The starting design is an antibody Fv set against a DUF1398 domain-containing protein from Thiotrichales.

Target sequence: MDQTLIQQVSNATLAGTMSFPEVVGHLLKAGVDFYYVDYLTRQKTFYHHTDESVTTTIHYVDLPSVPAQLDKVNLKAIILDSQVNHQTYEAFTRRAMQAGTVGYFAFLTGRRVVYWGRDGESHIEYFPD

Starting Fv: VH: QVQLVQSGGGVVQPGRSLKLSCLASGYEDDFLGINWVKQRPGRGLEWIGRIIMVNGQTHYNQDFKDRFTISRDKSKNTLYLQMNSLRPEDTAVYYCARFKFFAFQDWGQGTLVTVSS VL: DIQMTQSPSTLSASVGDRVTITCKASENIGFYLSWYQQKPGKAPKLLIYGALISRTGVPSRFSGSGSGTDFTLTISSLQPDDFATYYCGQDSKRNFTFGQGTKVEVK

Here is the predicted structure of the unmutated complex.
Amino acid sequence: MDQTLIQQVSNATLAGTMSFPEVVGHLLKAGVDFYYVDYLTRQKTFYHHTDESVTTTIHYVDLPSVPAQLDKVNLKAIILDSQVNHQTYEAFTRRAMQAGTVGYFAFLTGRRVVYWGRDGESHIEYFPD
Amino acid sequence: QVQLVQSGGGVVQPGRSLKLSCLASGYEDDFLGINWVKQRPGRGLEWIGRIIMVNGQTHYNQDFKDRFTISRDKSKNTLYLQMNSLRPEDTAVYYCARFKFFAFQDWGQGTLVTVSS
Amino acid sequence: DIQMTQSPSTLSASVGDRVTITCKASENIGFYLSWYQQKPGKAPKLLIYGALISRTGVPSRFSGSGSGTDFTLTISSLQPDDFATYYCGQDSKRNFTFGQGTKVEVK
Repeated sequence: MDQTLIQQVSNATLAGTMSFPEVVGHLLKAGVDFYYVDYLTRQKTFYHHTDESVTTTIHYVDLPSVPAQLDKVNLKAIILDSQVNHQTYEAFTRRAMQAGTVGYFAFLTGRRVVYWGRDGESHIEYFPD
Repeated sequence: QVQLVQSGGGVVQPGRSLKLSCLASGYEDDFLGINWVKQRPGRGLEWIGRIIMVNGQTHYNQDFKDRFTISRDKSKNTLYLQMNSLRPEDTAVYYCARFKFFAFQDWGQGTLVTVSS
Repeated sequence: DIQMTQSPSTLSASVGDRVTITCKASENIGFYLSWYQQKPGKAPKLLIYGALISRTGVPSRFSGSGSGTDFTLTISSLQPDDFATYYCGQDSKRNFTFGQGTKVEVK
């Protein structure tokens, strides 16, 4: 599993210099099947189809608390705003956490993103089908 | 599956008005964003503007903002393009289209508007 | 507004040819570019989004490449169904813009 490439993709995402479609393309080429972004532990874990994994760190400081409830209406608005106005990943992260998101799975082979709240509530964003 | 069904086109004289409709169905996202796109015969595509179904928020291409208005009727799941003071150069096929996940994924079938005397 | 310029405007090709269409942006748009196919009397159809990623069901002979200001759509082996007009479109800014189109026609 190419740890250097995954670290570079993770760094570029955090810096706001790589779009989500580009991230998907690079990670699929590297054999990454899915990854999890954990806002509470501030880690991202990338899973290769051979069960190998790479963990990277989210280096943002002063991230907000995550409320008890997942505000799906607000989360959907934040996701749409990100897709239309291309907000930075840091801005998206802060807003998603404030809306009650504890993390998300990006299923690259499965072609969907699943956002989760503290109570197991979820919202699914599908890739173009 | 998102489906967009268009209506309301036709032949009109210069200076008149026309209102196009786009019926949206098969979506689960309250923040459905529908866009209007103009295509003149033998020409490329021009984005006119968009509206968000749930709250009515609009954004316009400034080239169209003075004569064209986008609206919606949430209870009917229908979006509208009001075109005023029509000119011969407004003769085009008009599409409604959904922008989601970094692309125009879903398109209506198009509505022909012909502006001629 | 970001201007999108496609080349060539018209391309004559035979079945089996490798076809390359380019799209140039007037400023850096990163990877915020999509490719669409349109046949006469039909709505545009999404092929590629994020410059690189094929929509589900798009034949593998279609591929996208490029970033920043220079983008390419490649058809590795042209099929009869591929004679159509192709458009690029950018979504880097709120005011979406499209290229003028490239018509791929029978040689």

Residues are numbered sequentially along each chain. All structures and binding outcomes here come from computation, not experiment.

Heavy CDR-H3 sits at the centre of the site: Phe101 and Phe102 share the target's Phe20, while Lys100 forms a salt bridge with target Glu125. Heavy Phe31 lies against the target helix bearing Val73, Lys76 and Ala77. The light chain covers the target's Ser19 to Val24 stretch, Asn85, His86 and the C-terminal tail. Each variant is built on, and compared with, the best design so far, called the incumbent.

## Heavy L32F

Carrying heavy L32F, the complex is predicted to be far more stable than the starting one. Leu32, in CDR-H1, has no consistent target contact, and Phe32 only grazes target Leu80. Heavy Lys100, however, now rests against target Gln83, so the ring may work indirectly by shaping CDR-H3. The swap is kept.

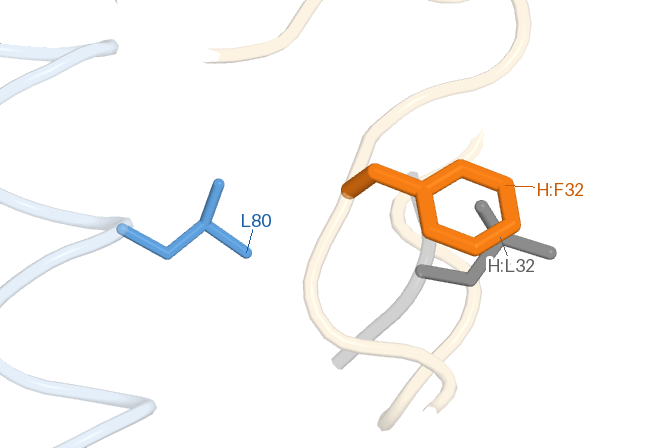
Heavy L32F beside target Leu80, with the old side chain gray, the new one orange and target residues blue. Each close-up shows one of several predicted models, with close polar atoms joined by dashes; only those that persist from model to model count as bonds in the text.

## Heavy F101M

The binder with heavy F101M is expected to bind less avidly than the incumbent. Met101 keeps the backbone hydrogen bond to target Gln83 and still meets Phe20, Phe127 and Pro128, but loses Glu125 and Tyr126. A flexible chain probably covers this aromatic patch less fully than a flat ring. Phe101 stays.

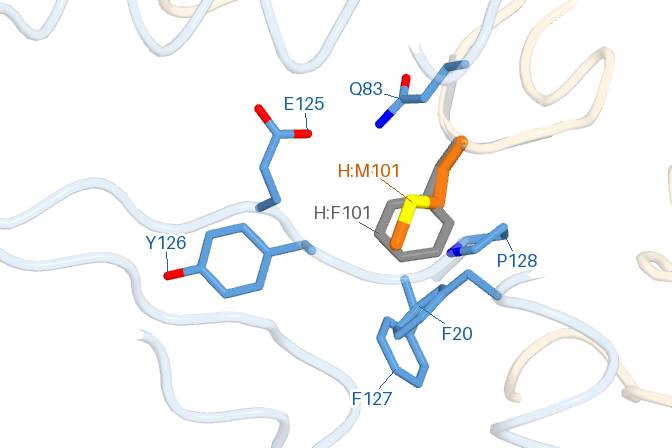
Heavy F101M among target Phe20, Gln83 and Glu125 to Pro128.

## Heavy F102G

Engineered into the incumbent, heavy F102G greatly loosens predicted binding. Phe102 nestles against target Phe20, Pro21, Gln83 and His86, whereas the glycine variant cannot be placed on the target with confidence. Removing the ring likely leaves a central gap and a floppier loop. The swap is dropped.

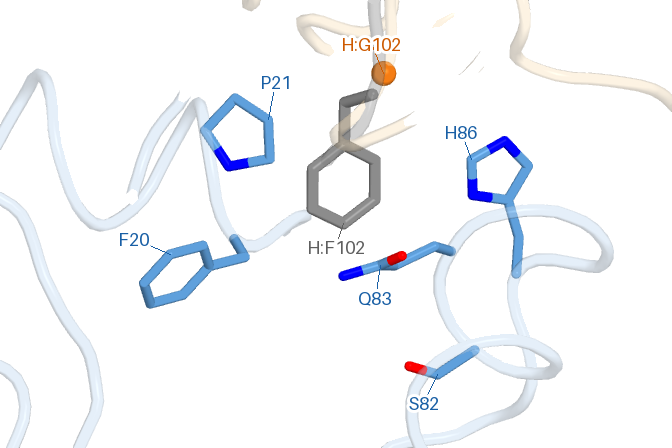
Heavy F102G with target Phe20, Pro21, Gln83 and His86.

## Heavy F31N

Heavy F31N weakens modelled binding. Asn31 still touches target Lys76 and hydrogen-bonds to its backbone and to Glu125, but gives up Val73 and Ala77. Heavy Asp29 also loses its salt bridge to Lys76. The new polar bonds apparently do not repay these losses, and Phe31 remains.

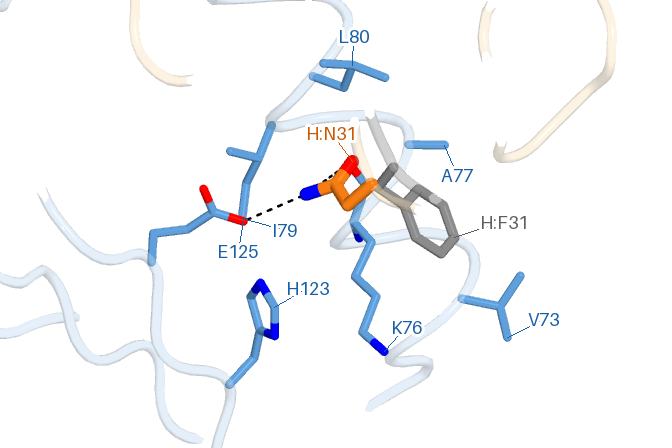
Heavy F31N near target Val73, Lys76, Ala77 and Glu125.

## Heavy F31L and I52R

The predicted verdict on heavy F31L with heavy I52R is sharply reduced binding. No reliable placement emerges. The first swap removes the ring from the target's Lys76 helix, and the second puts a charge in CDR-H2 where isoleucine brushed hydrophobic target Leu80. Either could be responsible, and neither is kept.

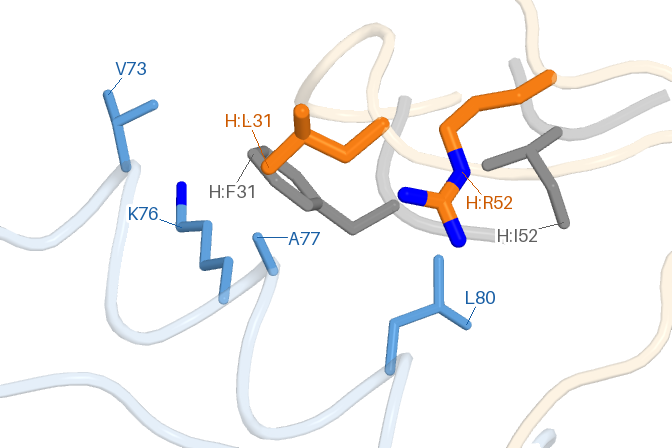
Heavy F31L and I52R with target Val73, Lys76, Ala77 and Leu80.

## Light F31G

With light F31G, the modelled complex appears more stable than the incumbent's. The CDR-L1 ring lay against target Glu22, which Gly31 instead hydrogen-bonds through its backbone. Light Ser67 also bonds to Glu22, while light Tyr32 and Tyr49 pick up target Pro21 and Phe127, respectively. Clearing the bulk plausibly lets the carboxylate reach polar partners. This variant becomes the incumbent.

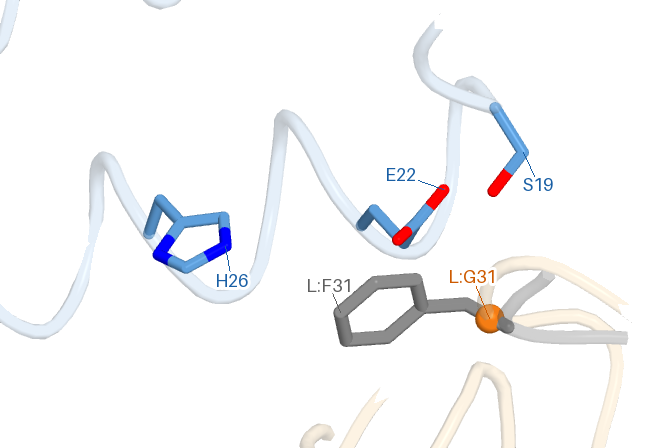
Light F31G near target Ser19, Glu22 and His26.

## Heavy K100Y and light I53L

The binder with heavy K100Y and light I53L is predicted to bind more avidly than the incumbent. Tyr100 trades the salt bridge to target Glu125 for a hydrogen bond and lies against Leu80, Gln83 and Glu125. Light Leu53, in CDR-L2, adds target Pro21 to the existing Val24 contact. Nearby contacts shift, with light Tyr49 moving from target Phe127 to Pro21. Both swaps add nonpolar contact, but their shares cannot be separated. Both carry forward.

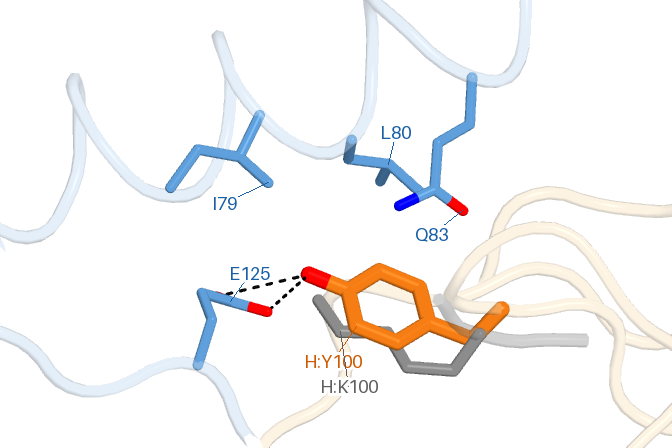
Heavy K100Y with target Leu80, Gln83 and Glu125.

## Heavy Y100R

Introducing heavy Y100R loosens binding in the prediction. Arginine restores a salt bridge to target Glu125 but abandons Leu80 and Gln83. This suggests that a ring spanning those residues is worth more here than a charge pair. Tyr100 stays.

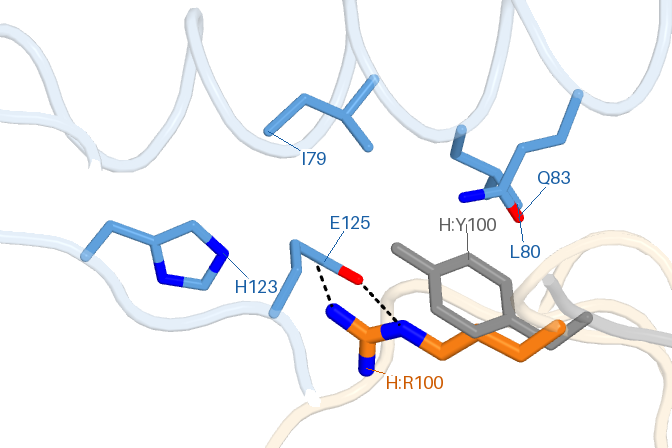
Heavy Y100R with target Leu80, Gln83 and Glu125.

## Heavy F101W and light S92L

Heavy F101W with light S92L greatly weakens computed binding. Trp101 retains the phenylalanine's partners and adds a hydrogen bond to the backbone of target Tyr126. At light position 92, a glancing contact with target His86 becomes a backbone hydrogen bond. These contacts do not explain the drop, and neither swap can be singled out. Both are discarded.

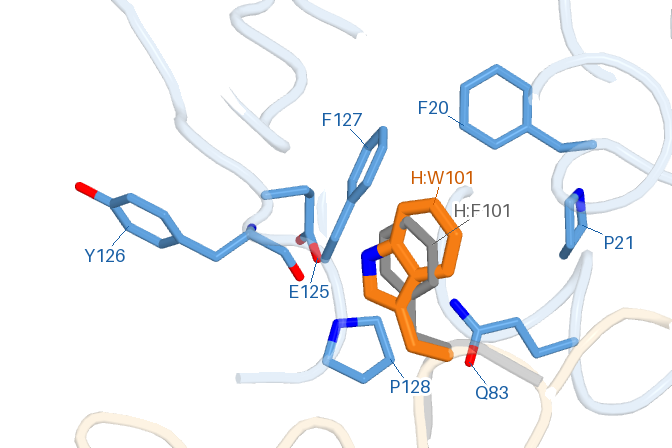
Heavy F101W among target Phe20, Gln83, Tyr126, Phe127 and Pro128.

## Light Y49F

The verdict on light Y49F is essentially unchanged predicted binding. This framework position touches target Pro21 and Pro128 with either ring, so the hydroxyl seems dispensable. The incumbent keeps Tyr49.

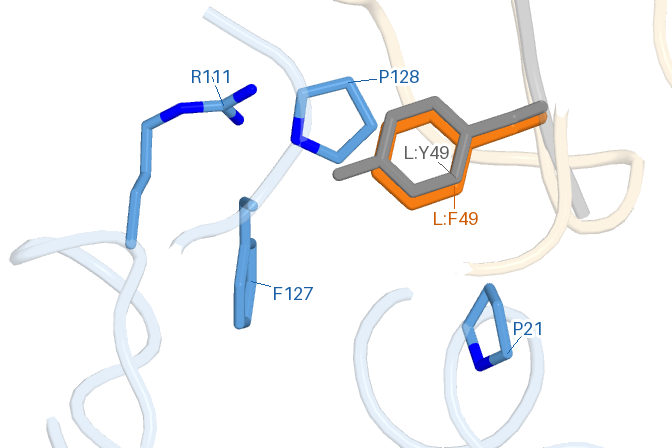
Light Y49F with target Pro21 and Pro128.

## Light Y49W

Carrying light Y49W, the complex is modelled as about as stable as the incumbent's. The larger ring keeps both target prolines and adds Phe127, while heavy Phe101 loses target Tyr126. The position appears to accept any of the three rings tried, and the incumbent stands.

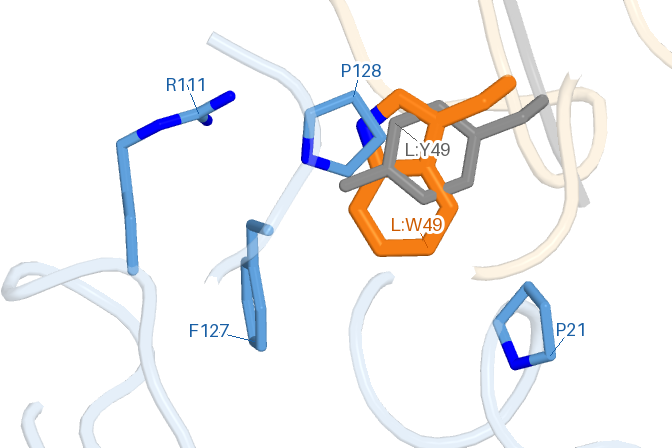
Light Y49W with target Pro21, Phe127 and Pro128.

## Heavy F32L

The binder with heavy F32L, a return to the original leucine, is expected to bind far less avidly than the incumbent. The faint contact with target Leu80 disappears, and heavy Tyr100 loses both Leu80 and Gln83. As with the forward swap, the effect shows at position 100, supporting the idea that Phe32 props up CDR-H3. Phe32 is retained.

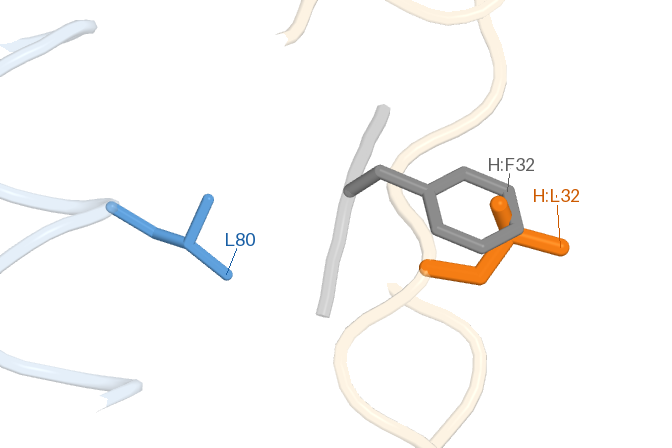
Heavy F32L beside target Leu80.

## Heavy F31M

Placed in the incumbent, heavy F31M loosens predicted binding by a wide margin. Met31 keeps target Lys76 but exchanges Ala77 for Ile79. Heavy Asp29 loses its salt bridge, and heavy Tyr100 comes away from target Leu80 and Gln83. Hydrophobicity alone seems insufficient, and the ring's shape may help seat its neighbours. The swap is dropped.

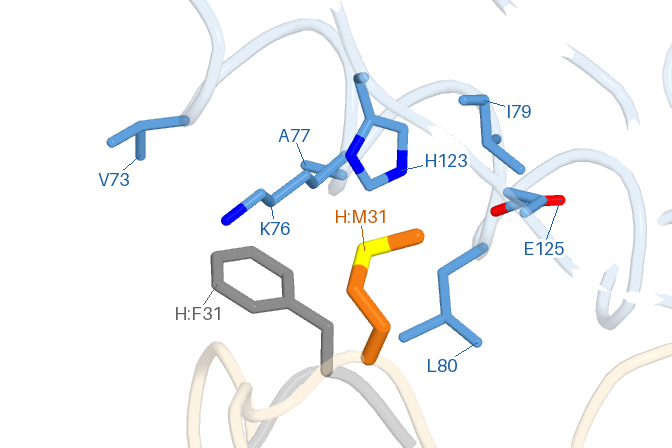
Heavy F31M along target Lys76, Ala77 and Ile79.

## Heavy F101L

Heavy F101L is computed to weaken binding. Leu101 preserves the backbone bond to target Gln83 but loses the packing against Phe20, Tyr126, Phe127 and Pro128. Neighbouring contacts rearrange, with heavy Tyr100 losing target Leu80 and heavy Phe102 trading Gln83 for Pro128. Like methionine, leucine seems unable to cover the patch, so Phe101 stays.

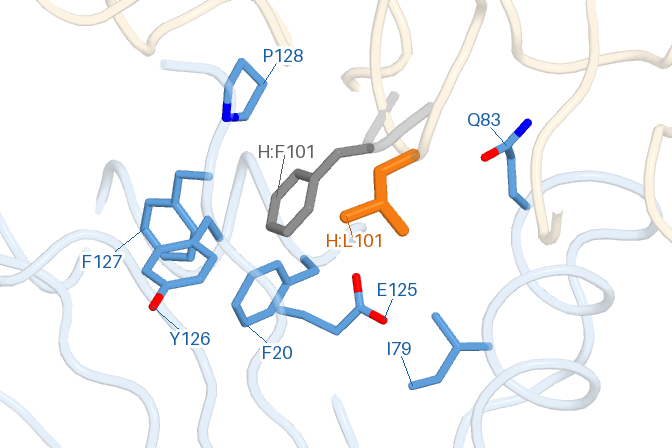
Heavy F101L among target Phe20, Gln83, Tyr126, Phe127 and Pro128.

## Heavy F102W

For heavy F102W, the predicted verdict is little change in binding. Tryptophan meets the same target residues as phenylalanine: Phe20, Pro21 and Gln83. There appears to be room for a larger ring but no reward for it, and the incumbent is unchanged.

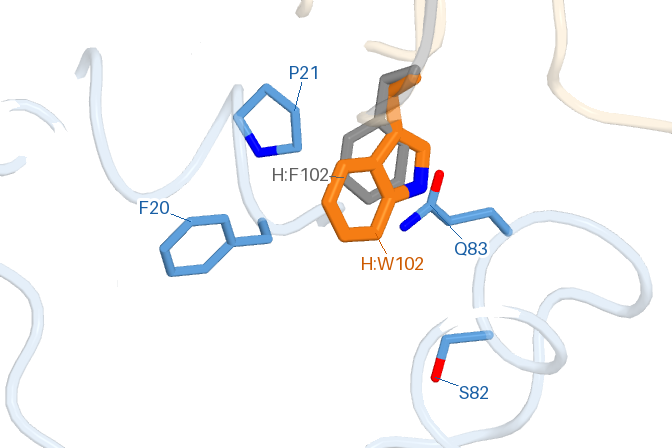
Heavy F102W with target Phe20, Pro21 and Gln83.

## Heavy Y100H and light L53F

Carrying heavy Y100H and light L53F, the modelled complex appears less stable than the incumbent's. His100 hydrogen-bonds to target Gln83 and Glu125 but lacks the tyrosine's packing, including on Leu80. Light Phe53 extends to target Gly25 and Leu28, yet heavy Phe102 and light Tyr49 lose Pro21, and light Gly31 switches its bond from Glu22 to Ser19. Lost packing or crowding could each contribute. Neither swap is kept.

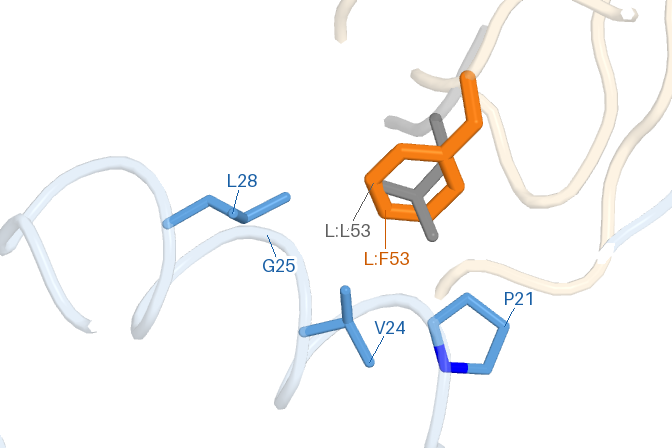
Light L53F along target Pro21, Val24, Gly25 and Leu28.

## The resulting design

The best design combines heavy L32F and K100Y with light F31G and I53L. It is predicted to bind far better than the start, with a confidently modelled interface.

Final Fv: VH: QVQLVQSGGGVVQPGRSLKLSCLASGYEDDFFGINWVKQRPGRGLEWIGRIIMVNGQTHYNQDFKDRFTISRDKSKNTLYLQMNSLRPEDTAVYYCARFYFFAFQDWGQGTLVTVSS VL: DIQMTQSPSTLSASVGDRVTITCKASENIGGYLSWYQQKPGKAPKLLIYGALLSRTGVPSRFSGSGSGTDFTLTISSLQPDDFATYYCGQDSKRNFTFGQGTKVEVK

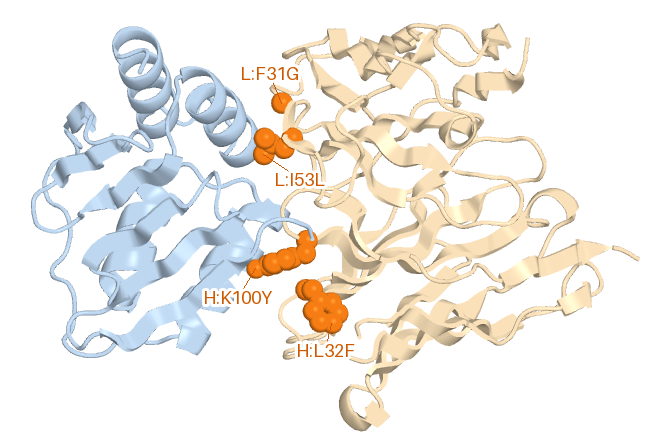
The whole final complex, with the target pale blue, the binder pale orange and side chains that differ from the start as orange spheres.

## What this target wants

The predictions favor an aromatic CDR-H3: heavy Tyr100 across target Leu80, Gln83 and Glu125, Phe101 on the patch formed by Phe20 and Tyr126 to Pro128, and phenylalanine or tryptophan at 102 against Phe20 and Pro21. In CDR-H1, they favor heavy Phe31 on the Lys76 helix and Phe32, which seems to act as a support despite minimal target contact.

On the light chain, they favor glycine at 31, leaving target Glu22 open to hydrogen bonds. Light 49 accepts tyrosine, phenylalanine or tryptophan against the target prolines, and leucine at 53 fits Pro21 and Val24, though it is never tested alone.

They disfavor replacing the heavy-chain rings with aliphatic side chains or glycine, restoring the ring at light 31, and trading packing for polar bonds at heavy 31 or 100.